# Interface edits in a minibinder against UreE

The target is the urease accessory protein UreE from Sporosarcina.

Target sequence: MIVEEVVMNVRDLDSGEFEKRHKEKVYLESAHLMKRIQRVETDHGREIGIRLKNPRDLEAGDILHMDDKNIILIDVLSDDLLVISPRTMLEMGTIAHQLGNRHLPAQFEDKDMLVQYDYLVEELLQEMDIPFKREERKVAKAFRHIGHSHD

Starting binder sequence: NKSPAERIRIVISMELSFDMLVMAAIEIAYRRGRENGLSEEEVFKIGAELLSMVMEYEFERYEEEEEEEENQ

All structures and effects on binding described here come from a structure prediction model, and none has been measured in the laboratory.

## 1. V22I+I26Q+G47A+E63W

In the starting binder, Val22 rests against target Gly93 and His97, and Ile26 against target Met89. Binder Gly47 grazes target Met89 and Met92, and Glu63 grazes target Ile146. The candidate is inferior by the score to the starting design, which remains the current lead. Its placement is too uncertain to assign new contacts, but polar glutamine may be a poor partner for Met89.

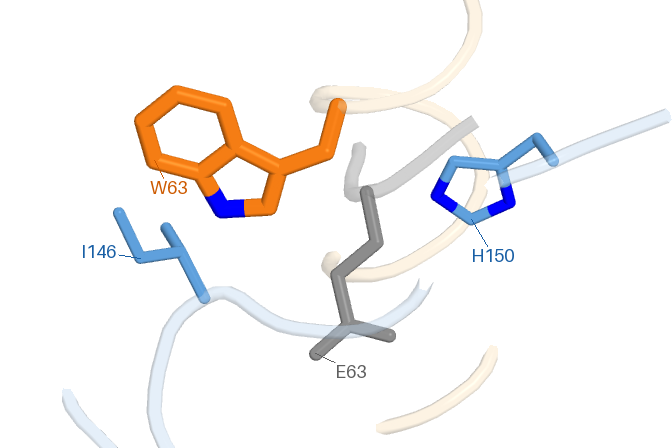
E63W beside target Ile146 and His150, with the old side chain in gray, the new one in orange and target residues in blue. Here and below, any dashes link polar atoms that lie close in one sampled model; the text goes by what most predictions agree on, which may be fewer bonds.

## 2. F18D+F44H+M55L+E58M

Binder Phe18 contacts target His97, Gly100 and Asn101, while Phe44 covers target Pro86 through Met89, Met92 and Lys111. Binder Met55 meets target Ala96, Leu99 and Phe108, and Glu58 hydrogen-bonds to target His103. Together the edits are predicted to be deleterious. No reliable complex emerges, possibly because two hydrophobic interface rings give way to polar groups that are costly to bury.

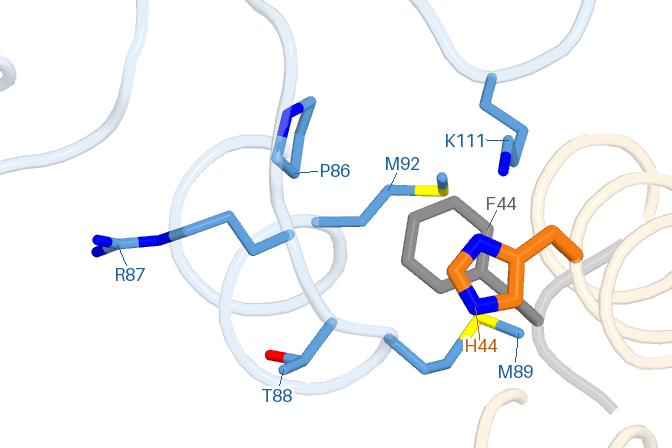
F44H with target Pro86 through Met89, Met92 and Lys111.

## 3. F18S+F44I

Binder Phe18 lies on target His97, Gly100 and Asn101, and Phe44 on the patch around target Met89 and Met92. This candidate is predicted to bind more weakly, and its contacts are unresolved. Serine offers little packing surface, and β-branched isoleucine may fit its patch poorly despite being hydrophobic.

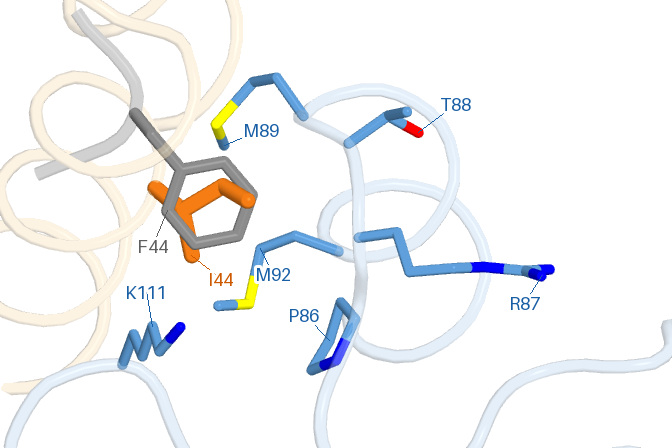
F44I with target Pro86 through Met89, Met92 and Lys111.

## 4. V22T+E58S+Y62L+E63A

Binder Val22 touches target Gly93 and His97, Glu58 hydrogen-bonds to target His103, and Glu63 skims target Ile146. Binder Tyr62 lies against target His103, Ile146 and His150, hydrogen-bonding to the last. By the score, the result is inferior. It has no dependable binding position, perhaps reflecting added polarity at position 22 or the loss of the tyrosine's packing.

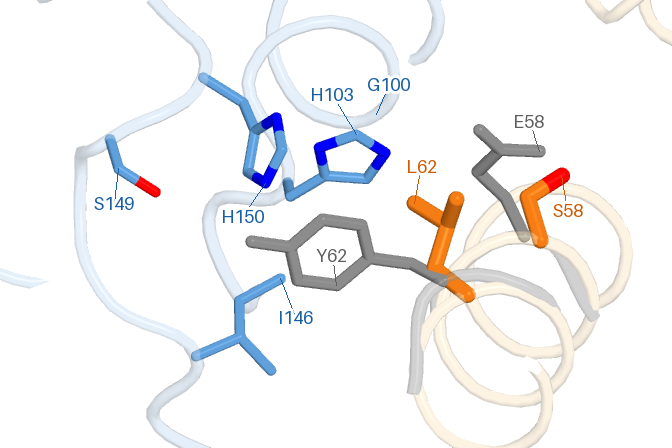
Y62L+E58S laid onto the current lead's pose, near target Gly100, His103, Ile146 and His150.

## 5. I26G+M55L

Binder Ile26 contacts target Met89, and Met55 contacts target Ala96, Leu99 and Phe108. The pair is predicted to be deleterious, and the modelled complex is uncertain. Glycine removes a hydrophobic side chain and may loosen the helix, while branched leucine may not reproduce methionine's fit.

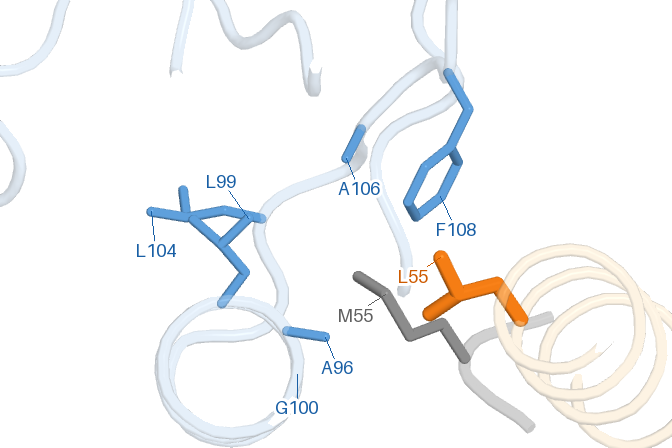
M55L among target Ala96, Leu99, Leu104 and Phe108.

## 6. G47H+E58M

Binder Gly47 makes marginal contact with target Met89 and Met92, and Glu58 hydrogen-bonds to target His103. The edited binder is predicted to bind more weakly than the current lead. Its contacts cannot be established, though an imidazole where there was no side chain could crowd the two target methionines.

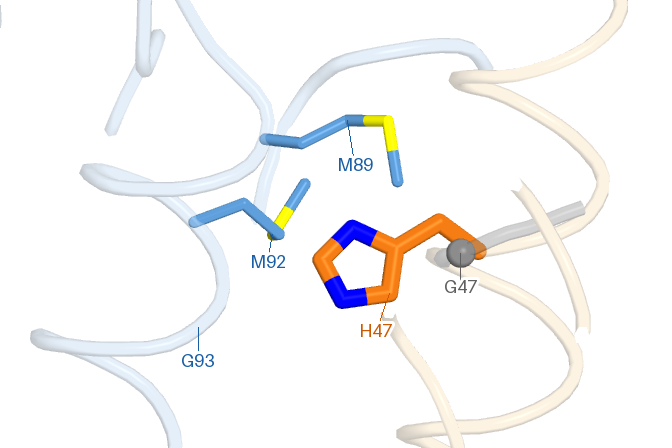
G47H beside target Met89, Met92 and Gly93.

## 7. D19E+K45N+E58T+F59M

Binder Asp19 and Glu58 hydrogen-bond to target His97 and His103, respectively, and Lys45 forms a salt bridge with target Asp110. Binder Phe59 covers target His103, Leu104, Pro105 and Ile146. The candidate is inferior by the score and cannot be placed with confidence. Altering several polar partners at once may be responsible, since their interactions depend on reach and charge.

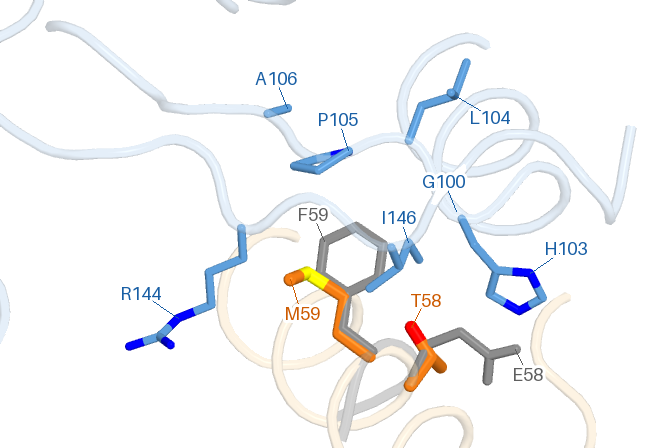
F59M+E58T laid onto the current lead's pose, near target His103, Leu104, Pro105 and Ile146.

## 8. F18P+Y62F

Binder Phe18 sits against target His97, Gly100 and Asn101, and Tyr62 against target His103, Ile146 and His150. These edits are predicted to be deleterious and yield no trustworthy interface. Proline likely disturbs the binder's second helix, although its effect cannot be separated from removal of the tyrosine hydroxyl.

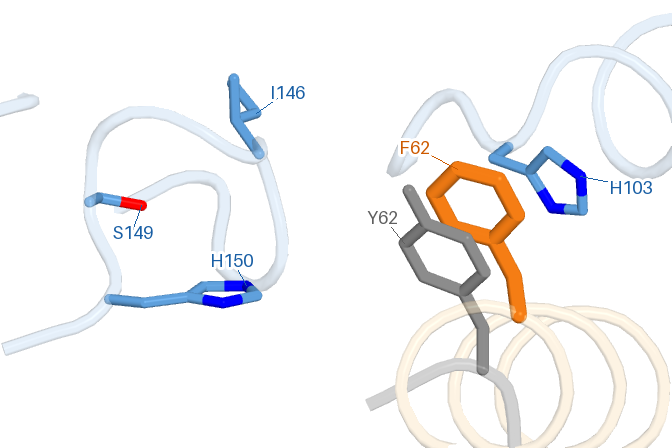
Y62F with target His103, Ile146, Ser149 and His150.

## 9. E41W+G47L+A48Y+Y62N

Binder Glu41 forms a salt bridge with target Lys111, and Gly47 brushes target Met89 and Met92. Binder Ala48 fits against target Met92 and Phe108, and Tyr62 against target His103, Ile146 and His150. The candidate is predicted to bind far more weakly. Its bound arrangement is unclear, but three bulky additions along the third helix plausibly prevent a close approach.

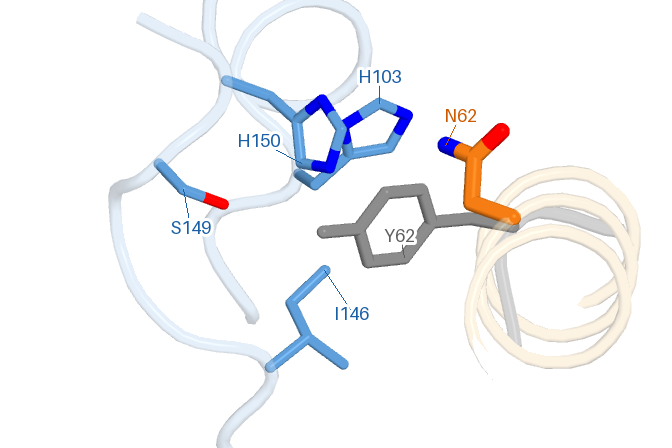
Y62N laid onto the current lead's pose, near target His103, Ile146 and His150.

## 10. I26V+E41R+L51F+M55D

Binder Ile26 touches target Met89, and Glu41 pairs with target Lys111. Binder Leu51 rests on target Met92, Gly93 and Ala96, and Met55 on target Ala96, Leu99 and Phe108. The combination is inferior by the score, with no well-defined contacts. Likely liabilities are an aspartate facing a hydrophobic surface and an arginine facing a like-charged lysine.

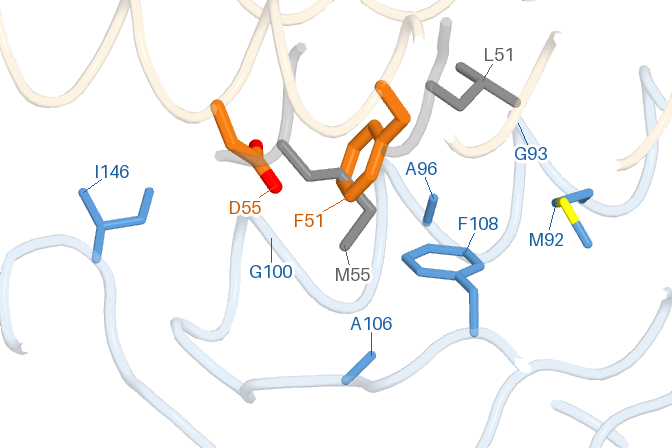
L51F+M55D with target Met92, Gly93, Ala96 and Phe108.

## 11. I26N+K45S+A48S+Y62H

Binder Ile26 meets target Met89, Lys45 pairs with target Asp110, and Ala48 contacts target Met92 and Phe108. Binder Tyr62 reaches target His103, Ile146 and His150. The set is predicted to be deleterious. The binder's position is unsettled, perhaps because asparagine and serine put polar groups against nonpolar Met89, Met92 and Phe108.

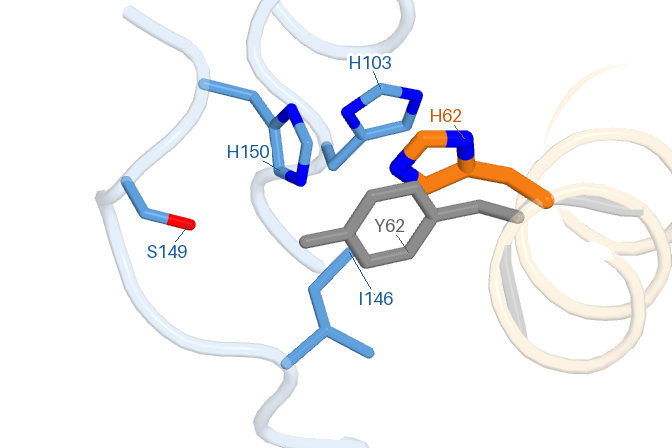
Y62H laid onto the current lead's pose, near target His103, Ile146 and His150.

## 12. F18Y+L51N+M55I+E58H

Binder Phe18 contacts target His97, Gly100 and Asn101, and Glu58 hydrogen-bonds to target His103. Binder Leu51 and Met55 together cover target Met92, Gly93, Ala96, Leu99 and Phe108. By the score, this candidate is far inferior. No credible pose results; asparagine at the hydrophobic center is a plausible cause, possibly compounded by branching at position 55.

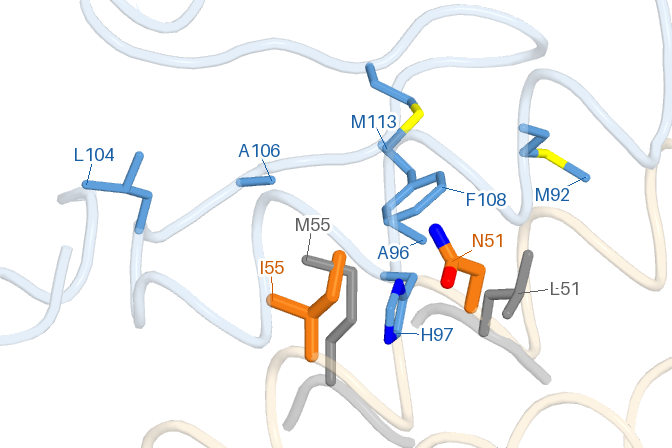
M55I+L51N laid onto the current lead's pose, near target Met92, Ala96 and Phe108.

## 13. A48V+L51I+F59V+Y62T

Binder Ala48 and Leu51 share the surface around target Met92, while Phe59 and Tyr62 both contact target His103 and Ile146. The candidate is predicted to bind more weakly, with an uncertain interface. All four replacements are β-branched, which may destabilize the third helix and change how it packs.

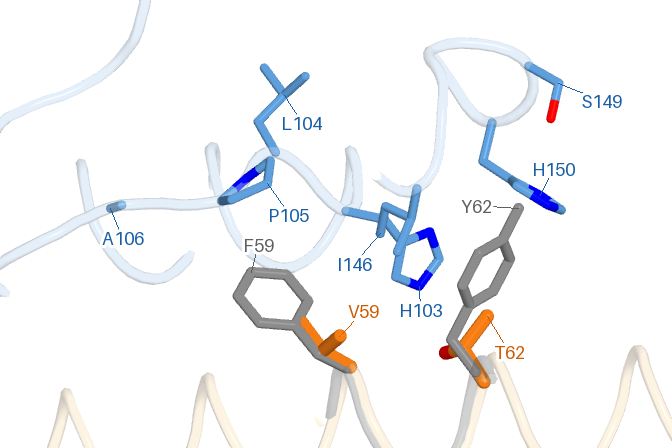
F59V+Y62T laid onto the current lead's pose, near target His103, Pro105, Ile146 and His150.

## 14. D19R+I26P+A29K+L51I

Binder Asp19 hydrogen-bonds to target His97, and Ile26 lies against target Met89, which Ala29 only grazes. Binder Leu51 contacts target Met92, Gly93 and Ala96. The edits are predicted to be deleterious, so the starting design is still the current lead. New contacts cannot be assigned, but proline may kink the second helix, and arginine may not preserve the bond to His97.

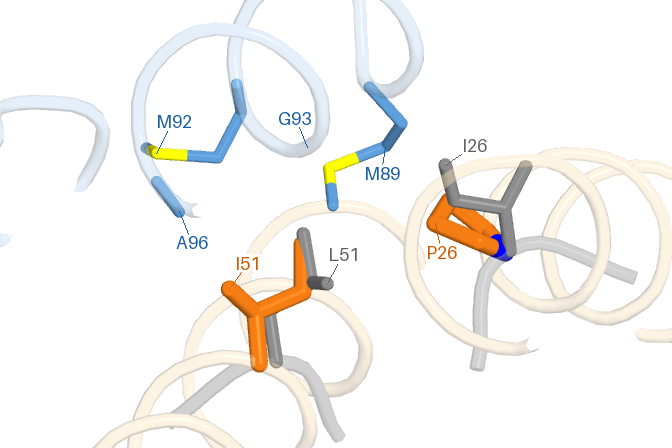
L51I+I26P with target Met89, Met92, Gly93 and Ala96.

## 15. F44M+E58N+E67G+E69R

Binder Phe44 covers target Pro86 through Met89, Met92 and Lys111, and Glu58 hydrogen-bonds to target His103. Binder Glu67 and Glu69 have no consistent target contact. The candidate is predicted to bind far more tightly and becomes the current lead, carrying all four edits forward.

Met44 touches the same target residues as the phenylalanine. Asn58 gives up the His103 bond and only skims target Gly100, while Gly67 and Arg69 form no lasting contacts. Elsewhere, binder Lys45 now packs against target Asp110, and binder Phe18 loses target Asn101. Flexible, unbranched methionine may conform better to its patch while staying hydrophobic. However, the contacts do not account for so large a gain, and no single edit can be credited.

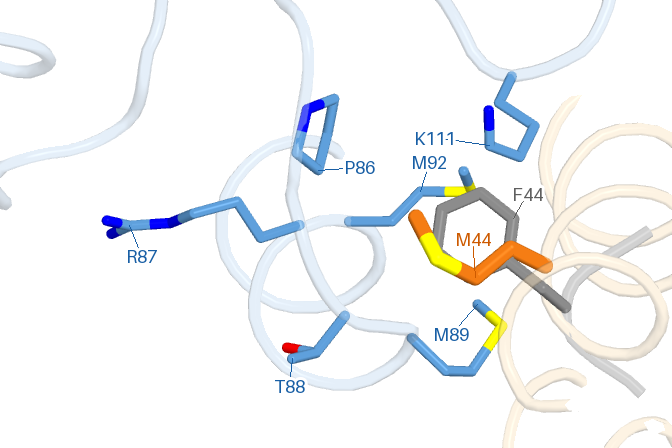
F44M with target Pro86 through Met89, Met92 and Lys111.

## 16. Y30E+F59L

In the current lead, binder Tyr30 rests on target Met89, and Phe59 makes only glancing contact with target His103. The candidate is superior by the score and becomes the current lead with both edits.

Glu30 keeps the Met89 contact, presumably through its methylene groups. Leu59 settles against target His103 and Pro105, and binder Asn58 gains a hydrogen bond to the backbone of target Gly100. The smaller leucine may let this part of the helix seat more closely, although neither edit is tested alone.

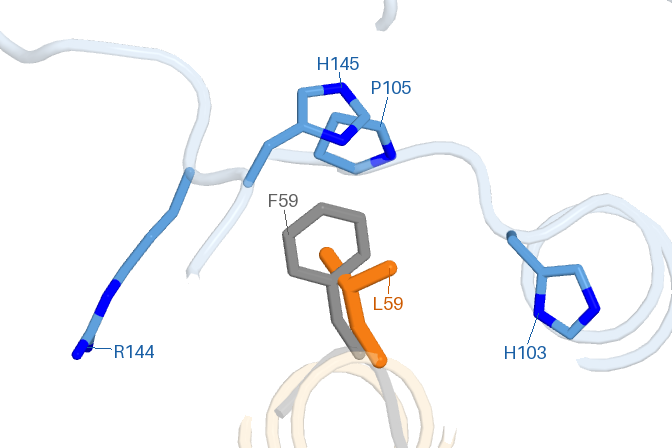
F59L with target His103, Pro105, Arg144 and His145.

## 17. V22Y+E30L+S52V+N58H

Binder Val22 contacts target Gly93 and His97, Glu30 contacts target Met89, and Ser52 contacts target Phe108. Binder Asn58 hydrogen-bonds to the backbone of target Gly100. These edits are predicted to be strongly deleterious and are not kept. The complex is no longer reliably defined. Tyrosine may be too large for the space over Gly93, and histidine may not reproduce the backbone bond.

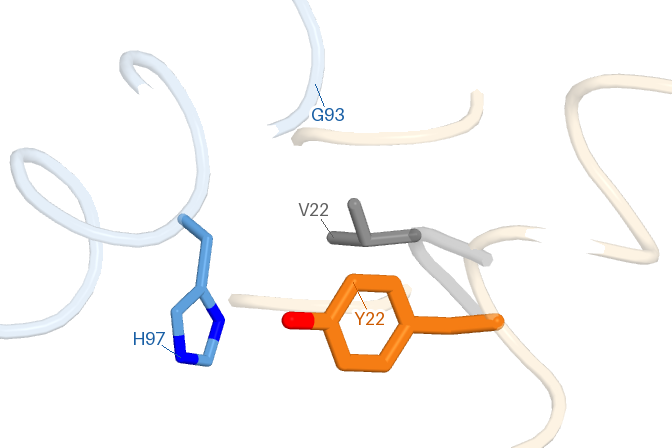
V22Y beside target Gly93 and His97.

## Final design and target preferences

The best design overall is candidate 16, which carries Y30E+F44M+E58N+F59L+E67G+E69R. It is far superior to the starting design by the score, and its interface is predicted with confidence.

Final binder sequence: NKSPAERIRIVISMELSFDMLVMAAIEIAERRGRENGLSEEEVMKIGAELLSMVMEYNLERYEEEEGERENQ

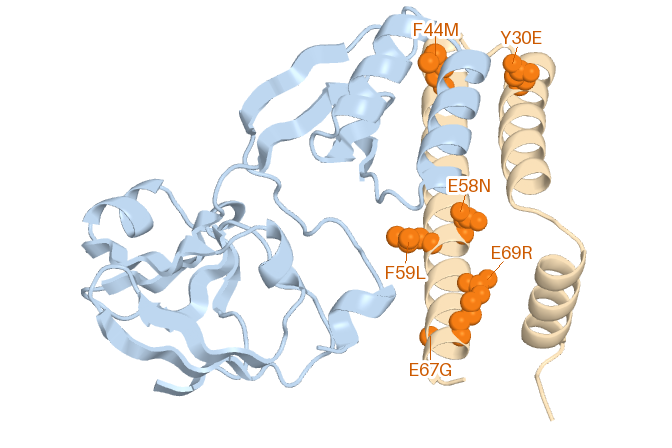
The final complex, with the target in pale blue, the binder in pale orange and side chains that differ from the start as orange spheres.

The predictions favor two binder helices covering the target helix from Met89 to Asn101, together with neighboring Phe108. Because every candidate combines edits, the preferences at individual positions are inferences.

The favored center is hydrophobic. Binder Met44 spans target Pro86 through Met89, Met92 and Lys111, while Leu51 and Met55 cover target Met92, Ala96, Leu99 and Phe108. On the second helix, Ile26 meets target Met89 and Gly93, and Phe18 meets target His97, Gly100 and, once again, Asn101. Small side chains at binder positions 22, 29, 47, 48 and 52 appear to allow a close approach.

At the rim, the predictions favor short hydrogen-bonding residues: binder Asp19 for target His97, and Asn58 for the backbone of target Gly100. Binder Leu59 and Tyr62 supply packing around target His103. Binder Glu41 and Lys45 lie against oppositely charged target Lys111 and Asp110, though without the starting salt bridges.

The predictions argue against polar or charged groups at the hydrophobic center, bulk at the small positions, and new prolines, glycines or clusters of β-branched residues in the helical stretches that contact the target.